# Reading a nanobody interface with an excisionase family protein

The target is an excisionase family DNA binding protein from Microbacteriaceae, possibly a single domain of it: MRLLRKGPILTTRRAAEYCGLAEQTLRNLLHERRGPKAYKQGRLNAFYADDLDEWLATRISDPDAPVGKKSARATTI

The binder is a nanobody (VHH), which starts as: QLQLVESGGGLVQAGGSMRLSCAASRNVIFILAGWHRQAPGKQRELVAKILRDRTDYADSVKGRFTISRDNTKNTVYLQMNSLKVEDTAVYYCAAVIAEYDGAYWGQGTQVTVSS

Structure prediction before any mutation:
């Protein structure tokens, strides 16, 4: 029933929460141009859930992704 | 540190069923999880993924395979029914996990479907 063609507009903080990232991690990715598609709403970034979903999917769709994980030096635990 | 471990593979006759499991070595929240497979001589292909409540499947497995997760067990599953010889492959799980950067991949589990 609920549709997410463009989805709700999310702030950077909410987008990070949506993606399971620390906010600073998302900001770093955006700075490095490795983040999800972002739009400008004034001087602030805005995100659509559908774009975040698409970006997330690319993280596991890479046919060249290594077996086993490295760089998972996460900020938790 | 954090690892994904696949299990449940093996030998099964065509028409049979098998369930694969992908367990995380720690308590985690899966944001996105998927199963890939690689048959001999072929490129790795995504067969199923789950993002929140949305699932998506490759056409070749749609209606036969079901991806699911059990957050209480930190495990993602792939239920494979009506198996065919062409489903023979090494199956890999992959996931994006909350509070971890990047994607995690398992080492793979062999599924062999005999006629």
């Amino acid at each position: 029933m609920r549709l997410l063609r463009k989805g709700p507009i999310l702030t950077t903080r909410r987008a990070a929460e949506y993606c399971g990232l620390a906010e600073q991690t998302l900001r770093n990715l955006l700075h490095e141009r490795r983040g999800p598609k972002a739009y400008k709403q004034g001087r602030l970034n805005a995100f659509y859930a559908d774009d975040l979903d698409e970006w997330l999917a690319t993280r596991i769709s890479d046919p060249d992704a290594p077996v086993g994980k490295k760089s998972a030096r996460a900020t938790t635990i | 540190q954090l690892q994904l471990v696949e299990s449940g593979g093996g030998l099964v006759q065509a028409g049979g069923s098998m369930r694969l499991s992908c367990a995380a070595s720690r308590n985690v929240i899966f944001i996105l999880a998927g199963w890939h497979r690689q048959a001999p001589g072929k490129q790795r292909e995504l067969v199923a993924k789950i993002l929140r409540d949305r699932t998506d499947y490759a056409d070749s497995v749609k209606g036969r395979f079901t991806i699911s997760r059990d957050n209480t067990k930190n495990t993602v599953y792939l239920q494979m029914n009506s198996l065919k010889v062409e489903d023979t492959a090494v199956y890999y799980c992959a996931a994006v996990i909350a509070e971890y950067d990047g994607a995690y991949w398992g080492q793979g589990t062999q599924v062999t479907v005999s006629s």

Residues are numbered sequentially along each chain, not by an antibody scheme. All structures and effects on binding here come from a computer model, and none is measured.

The site includes a helical stretch of the target carrying D53, L56, A57, R59 and I60, the long loop that follows it, and a patch around Y18, C19 and G20. In the starting design, the binder's I31 and L32 (CDR1), A94 (CDR3) and W105 (framework) cover the hydrophobic surface around target L56 and I60. From CDR2, R52 meets target Y18 and R54 pairs with target D53. Each mutant is built on the running best and compared with it.

## 1. G102D

This substitution brings a predicted gain. In CDR3, G102 only grazes target R59, whereas the aspartate lies against target K70 and forms a salt bridge with it. Hydrogen bonds also appear elsewhere, from binder R44 to the backbone of target P63, and from binder D101 to target T25 and the A22 backbone. An acid plausibly suits this lysine-bearing loop, and replacing a flexible glycine may also steady CDR3. G102D is carried forward into the running best.

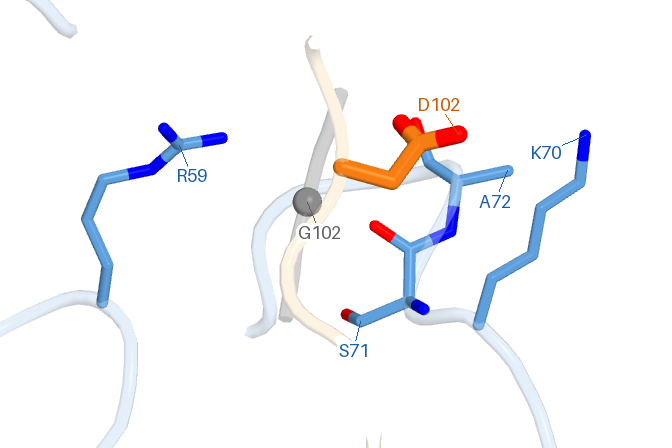
G102D with target R59, K70, S71 and A72, showing the old side chain in gray, the new one in orange and the target's residues in blue. The close-ups each come from a single predicted structure, whose polar contacts are dashed; the text follows the consensus of the predictions, so the two can differ.

## 2. A94L and A98N

The double mutant is predicted to bind far worse and is dropped. Within CDR3, A94 rests on target I60, while A98 just brushes target G20. The model cannot place the mutant reliably, so there are no new contacts to read. Leucine may crowd a spot where alanine fits, but this pair cannot separate the effects.

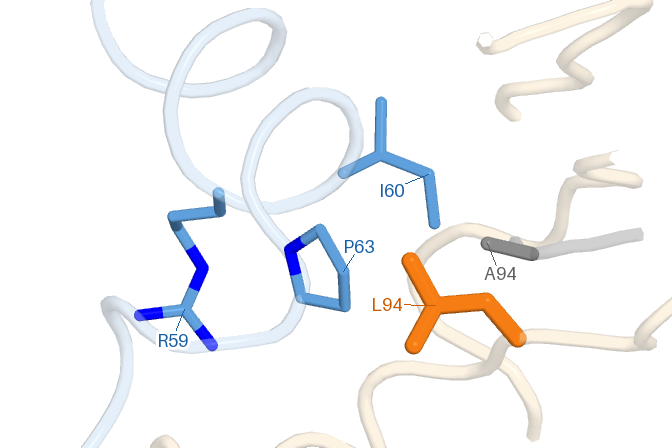
A94L with target R59, I60 and P63.

## 3. Y100E

Predicted binding is essentially unchanged. In the running best, this CDR3 tyrosine makes only glancing contact with target G20 and L21. Glutamate does the same and also skims target R59, without forming a salt bridge. Neither side chain seems to contribute much, and Y100 stays.

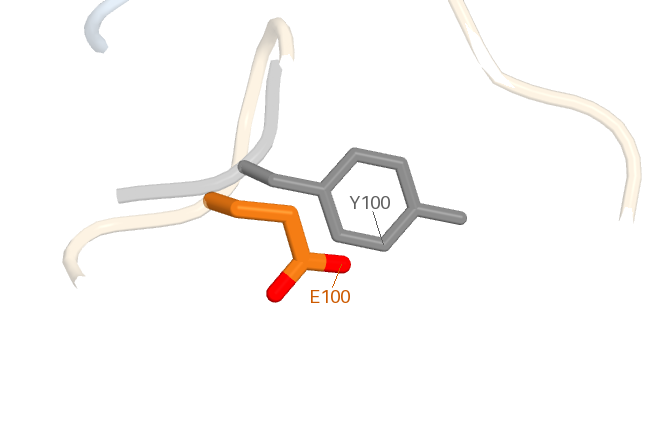
Y100E, with no target residue close enough to be drawn.

## 4. L51R and D102G

Together these give a large predicted loss, with no dependable pose. L51 in CDR2 had rested against target D53, and D102G removes the salt bridge to target K70. Arginine beside an aspartate sounds attractive, yet this mutant is simply the starting design plus L51R. Since the start does have a defined interface, the arginine is probably part of the problem.

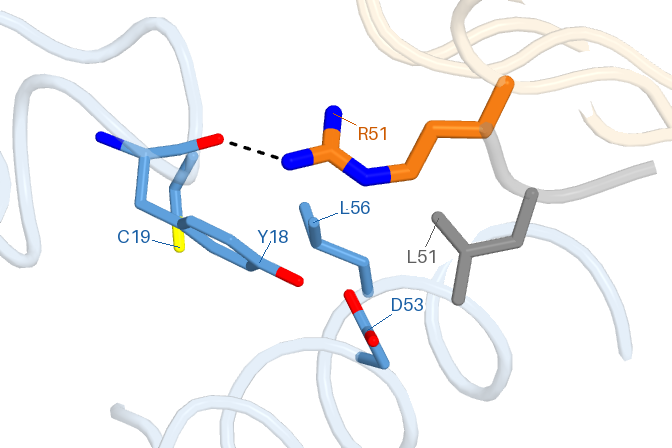
L51R with target Y18, C19, D53 and L56.

## 5. D101N

The mutant is predicted to bind worse. D101 in CDR3 sits against target T25 and hydrogen bonds to it and to the backbone of target A22. Asparagine retains only the bond from its own backbone to target R59. The side chains are nearly the same size, which suggests that this site favors the charged carboxylate, a stronger hydrogen bond acceptor than an amide.

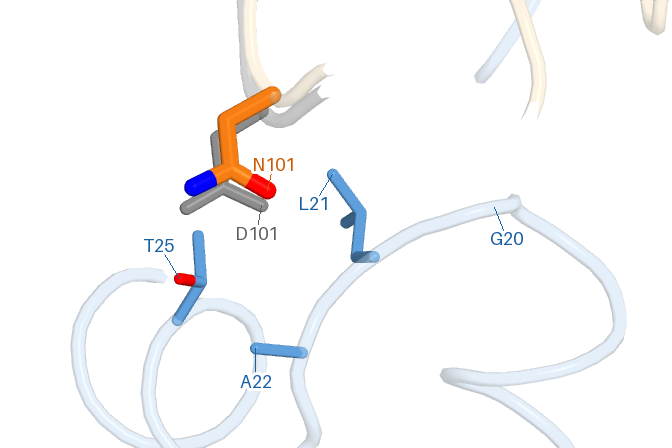
D101N with target G20, L21, A22 and T25.

## 6. A33I and D102F

A large predicted loss follows, and the binder's placement becomes uncertain. A33 in CDR1 had scarcely reached target I60, while D102 had paired with target K70. Phenylalanine cannot make that salt bridge, and isoleucine needs more room than alanine. Either change could be responsible.

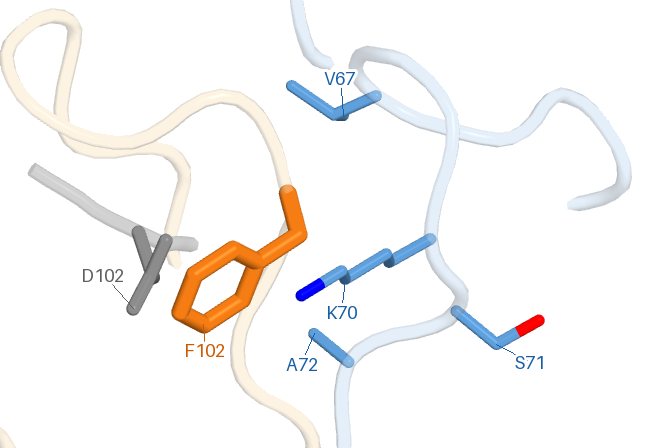
D102F with target V67, K70, S71 and A72, the old binder laid onto the new pose.

## 7. A103I

Here the result is a predicted loss. A103 in CDR3 shares a backbone hydrogen bond with target S71, which isoleucine trades for contact with target R59. Binder W105 also loses its contact with target I60 and its backbone bond to target G68. The branched side chain seems to push this part of the binder out of line with the target's loop.

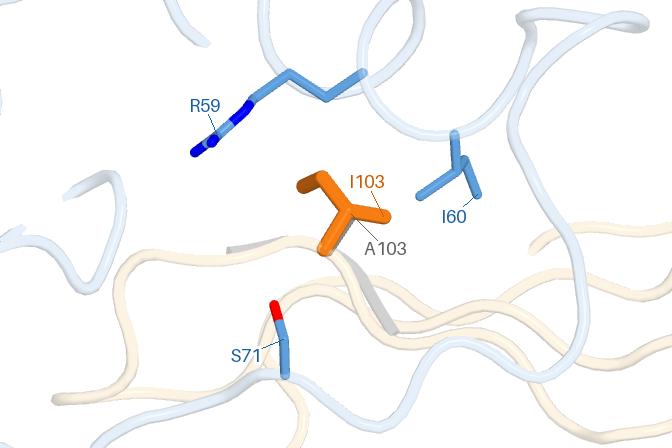
A103I with target R59, I60 and S71.

## 8. Y100M and A103Y

This CDR3 pair is predicted to bind far worse, and no trustworthy complex emerges. Y100 had only skimmed target G20 and L21, whereas A103 had bonded to the backbone of target S71. Because position 100 tolerates glutamate and position 103 fares poorly with isoleucine, the bulky tyrosine at 103 is the likelier cause, though it is not tested alone.

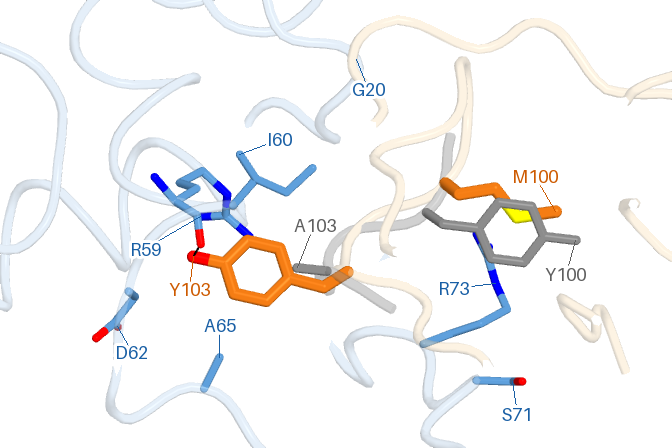
A103Y and Y100M with target residues including G20, R59, I60 and S71.

## 9. I31M and Y104W

The predicted loss is large. In CDR1, methionine keeps the contacts of I31 with target C19 and G20 but gives up target L56. In CDR3, tryptophan lies against target K70 just as tyrosine does, while binder D101 loses its hydrogen bonds to target A22 and T25. Poorer hydrophobic fit and a disturbed CDR3 may both matter, and the cost cannot be assigned to either substitution.

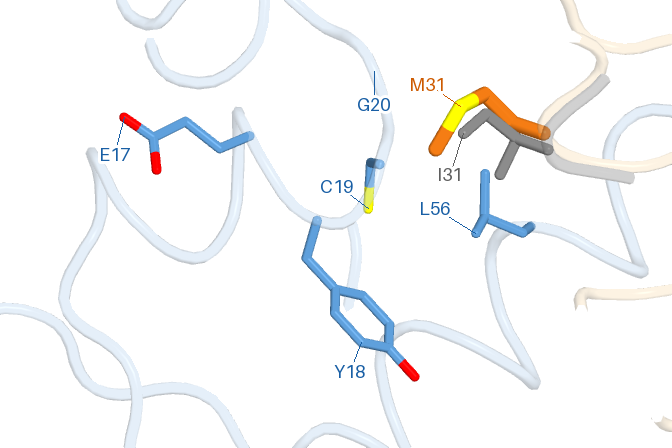
I31M with target E17, Y18, C19, G20 and L56.

## 10. I97Y and D102G

This mutant is predicted to bind far worse and has no reliable pose. D102G again removes the acid that pairs with target K70. I97 in CDR3 hardly touches target G20, but I97Y is the only difference from the starting design, so the tyrosine probably adds a cost of its own.

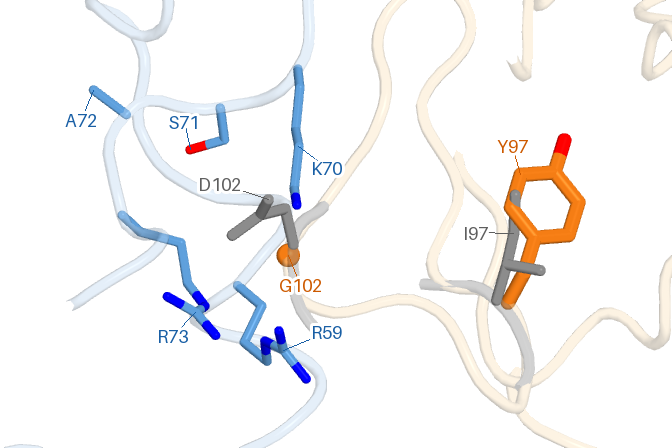
D102G and I97Y with target R59, K70, S71, A72 and R73.

## 11. R52F

The substitution causes a large predicted loss. R52 in CDR2 lies against target Y18, hydrogen bonds to its side chain and backbone, and forms a salt bridge with target D53. Phenylalanine offers neither charge nor side-chain hydrogen bonds, which likely explains why the model finds no convincing placement.

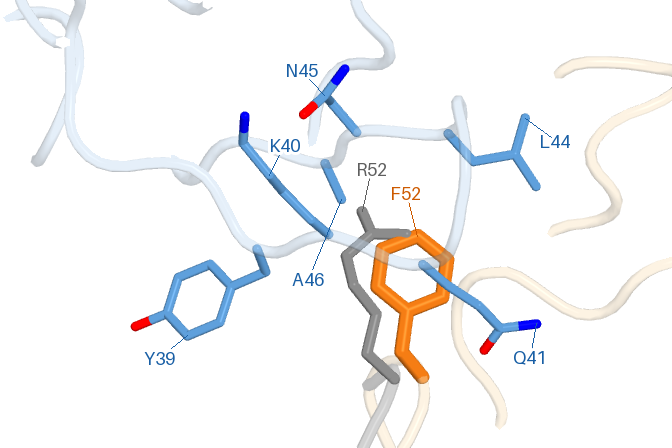
R52F with target Y39, K40, Q41, L44, N45 and A46, the old binder laid onto the new pose.

## 12. I97Q

With glutamine here, the nanobody is predicted to bind far worse, and its pose is uncertain. The faint contact between I97 and target G20 does not explain so large an effect. Isoleucine may instead support the shape of CDR3, which would also fit the result with tyrosine.

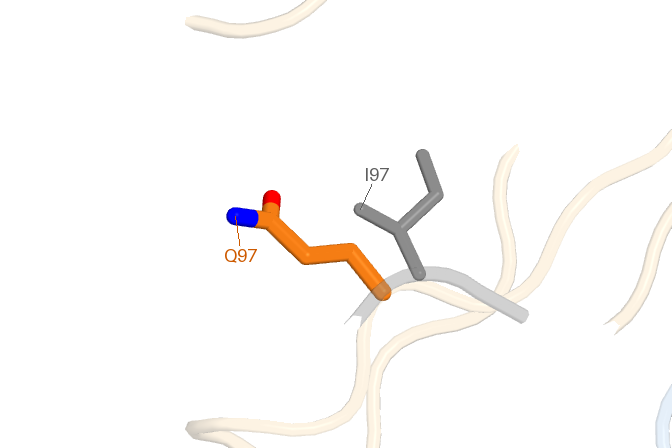
I97Q, with no target residue near enough to appear.

## 13. L51K

The outcome is a large predicted loss, without a credible pose. Lysine could in principle pair with target D53, which leucine merely rests against. However, binder R52 and R54 already engage that acid. Another long, positive side chain may crowd and repel them, a reading that fits L51R too.

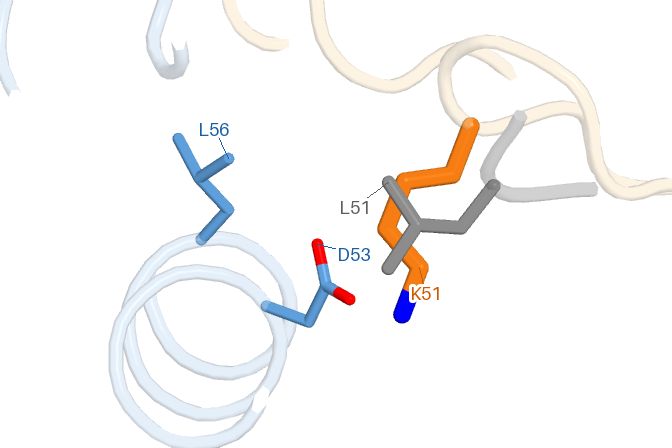
L51K with target D53 and L56.

## 14. L51N and A103S

The pair is predicted to bind worse. Asparagine replaces leucine's packing against target D53 with a hydrogen bond, and serine bonds to the backbone of target R59 while the link to target S71 disappears. Binder R52 also loses a hydrogen bond to target Y18, as does binder D101 to the backbone of target A22. The new polar contacts apparently fail to repay what is lost, though each substitution's share is unknown.

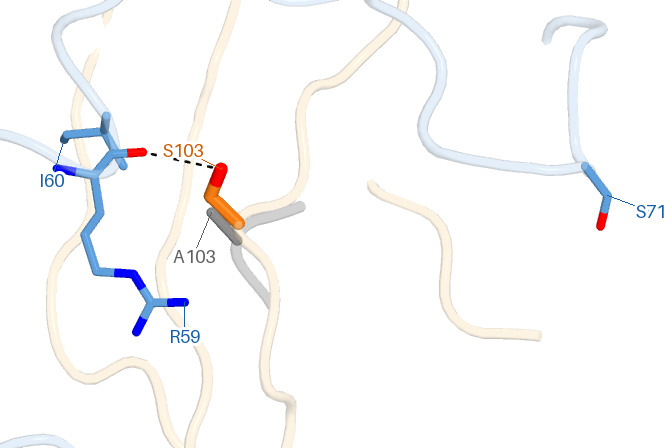
A103S with target R59, I60 and S71.

## 15. L51F and R54P

These CDR2 substitutions produce a large predicted loss and leave the complex unresolved. Both original residues meet target D53, L51 by packing and R54 through a salt bridge. Proline removes the charge and constrains the backbone, while phenylalanine adds bulk, so either could upset the loop.

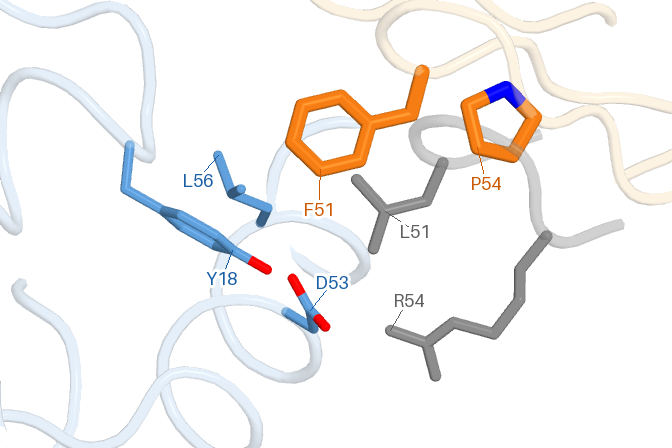
L51F and R54P with target Y18, D53 and L56.

## 16. A94W

The mutant is predicted to bind far worse. Alanine's methyl group already reaches target I60, and with tryptophan the model settles on no dependable arrangement. There is probably too little room at the base of CDR3 for such a large ring system.

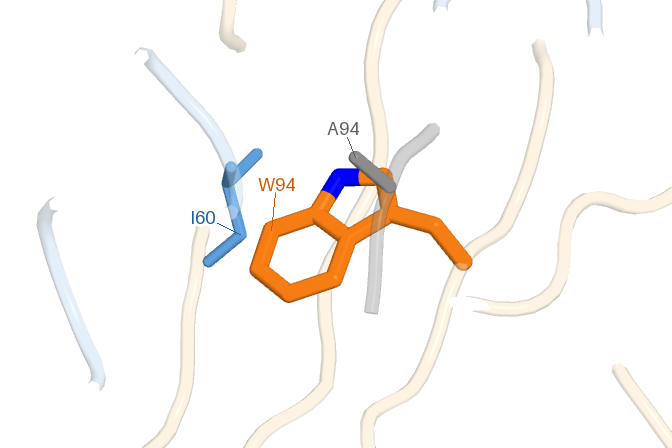
A94W with target I60.

## 17. R52V and R54Y

Replacing both arginines gives a large predicted loss and an unreliable pose. Neither valine nor tyrosine can reproduce their salt bridges with target D53, and valine's side chain cannot hydrogen bond to target Y18. The result agrees with R52F, but it does not show how much R54 matters alone.

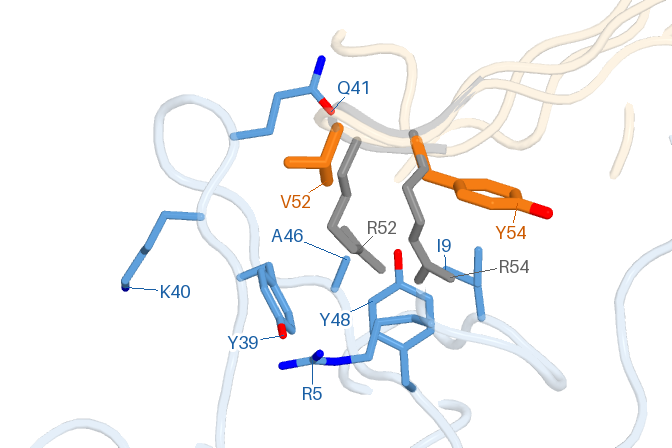
R52V and R54Y with target residues including Y39, K40, Q41 and Y48, the old binder laid onto the new pose.

## 18. L32I and E99G

The double mutant is predicted to bind better. In the running best, L32 of CDR1 contacts target L56 and I60, and isoleucine reaches target A57 as well. In CDR3, position 99 bonds to target G20 through the backbone, so glycine preserves that link.

The predicted gain comes even though binder R52 and D101 lose their hydrogen bonds to the backbones of target Y18 and A22, respectively. Isoleucine may fit the helix more closely, or glycine may ease the loop's turn, and the pair cannot tell us which. Both substitutions join the running best.

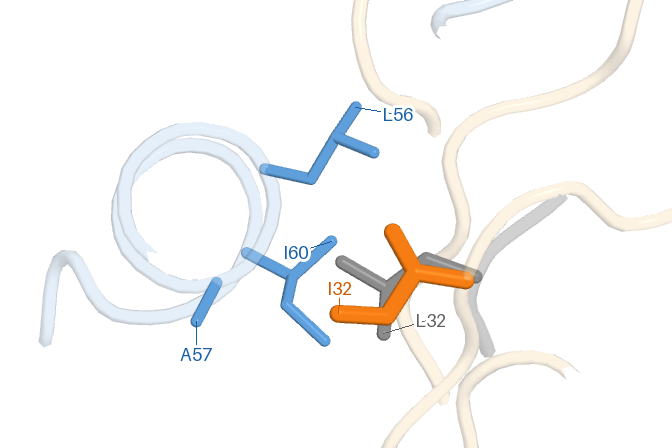
L32I with target L56, A57 and I60.

## 19. A94L

On its own, A94L brings a large predicted loss. Leucine still touches target I60, and binder K49 gains a contact there too. But the framework loosens its hold on the target's loop: binder Q43 loses its packing and R44 its hydrogen bond at target P63, and binder W105 loses its backbone bond to target G68. Extra bulk seems to wedge the partners apart, consistent with A94W and the earlier A94L pair. Alanine stays.

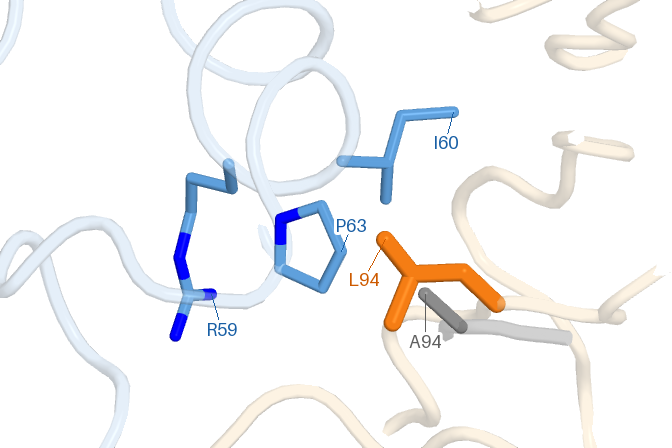
A94L with target R59, I60 and P63.

## The overall best

The best design carries L32I, E99G and G102D: QLQLVESGGGLVQAGGSMRLSCAASRNVIFIIAGWHRQAPGKQRELVAKILRDRTDYADSVKGRFTISRDNTKNTVYLQMNSLKVEDTAVYYCAAVIAGYDDAYWGQGTQVTVSS

It is predicted to bind far better than the start, with moderate confidence in the modelled interface.

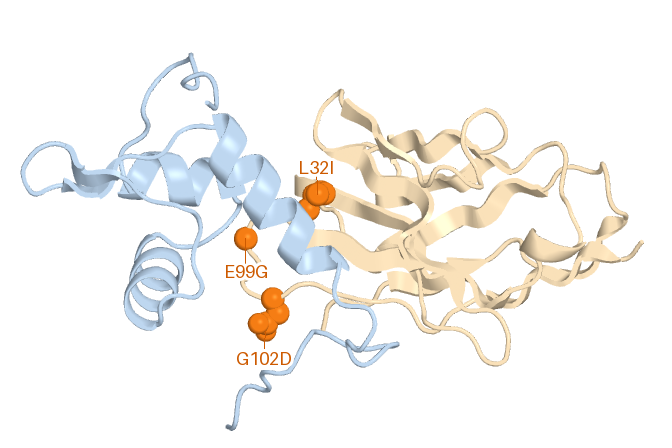
The whole final complex, with the target in pale blue, the binder in pale orange and the side chains that differ from the start as orange spheres.

## What this target wants from a binder

The predictions favor closely fitted hydrophobic side chains over target L56, A57 and I60: isoleucines at binder positions 31 and 32, a small alanine at 94, and W105 reaching from the helix to the loop. Around target Y18 and the acidic D50 and D53, they favor arginines at binder 52 and 54 beside a leucine at 51, with the most direct evidence for R52 and L51.

In CDR3, they favor aspartate at 101 for target T25, aspartate at 102 for target K70, and isoleucine at 97 despite its minimal contact. Binder G99 and A103 contribute backbone hydrogen bonds, while position 100 accepts either tyrosine or glutamate.

The changes to avoid, by these predictions, are added bulk at binder 94 or 103, a positive charge at 51, and removal of the charges at 52, 101 or 102.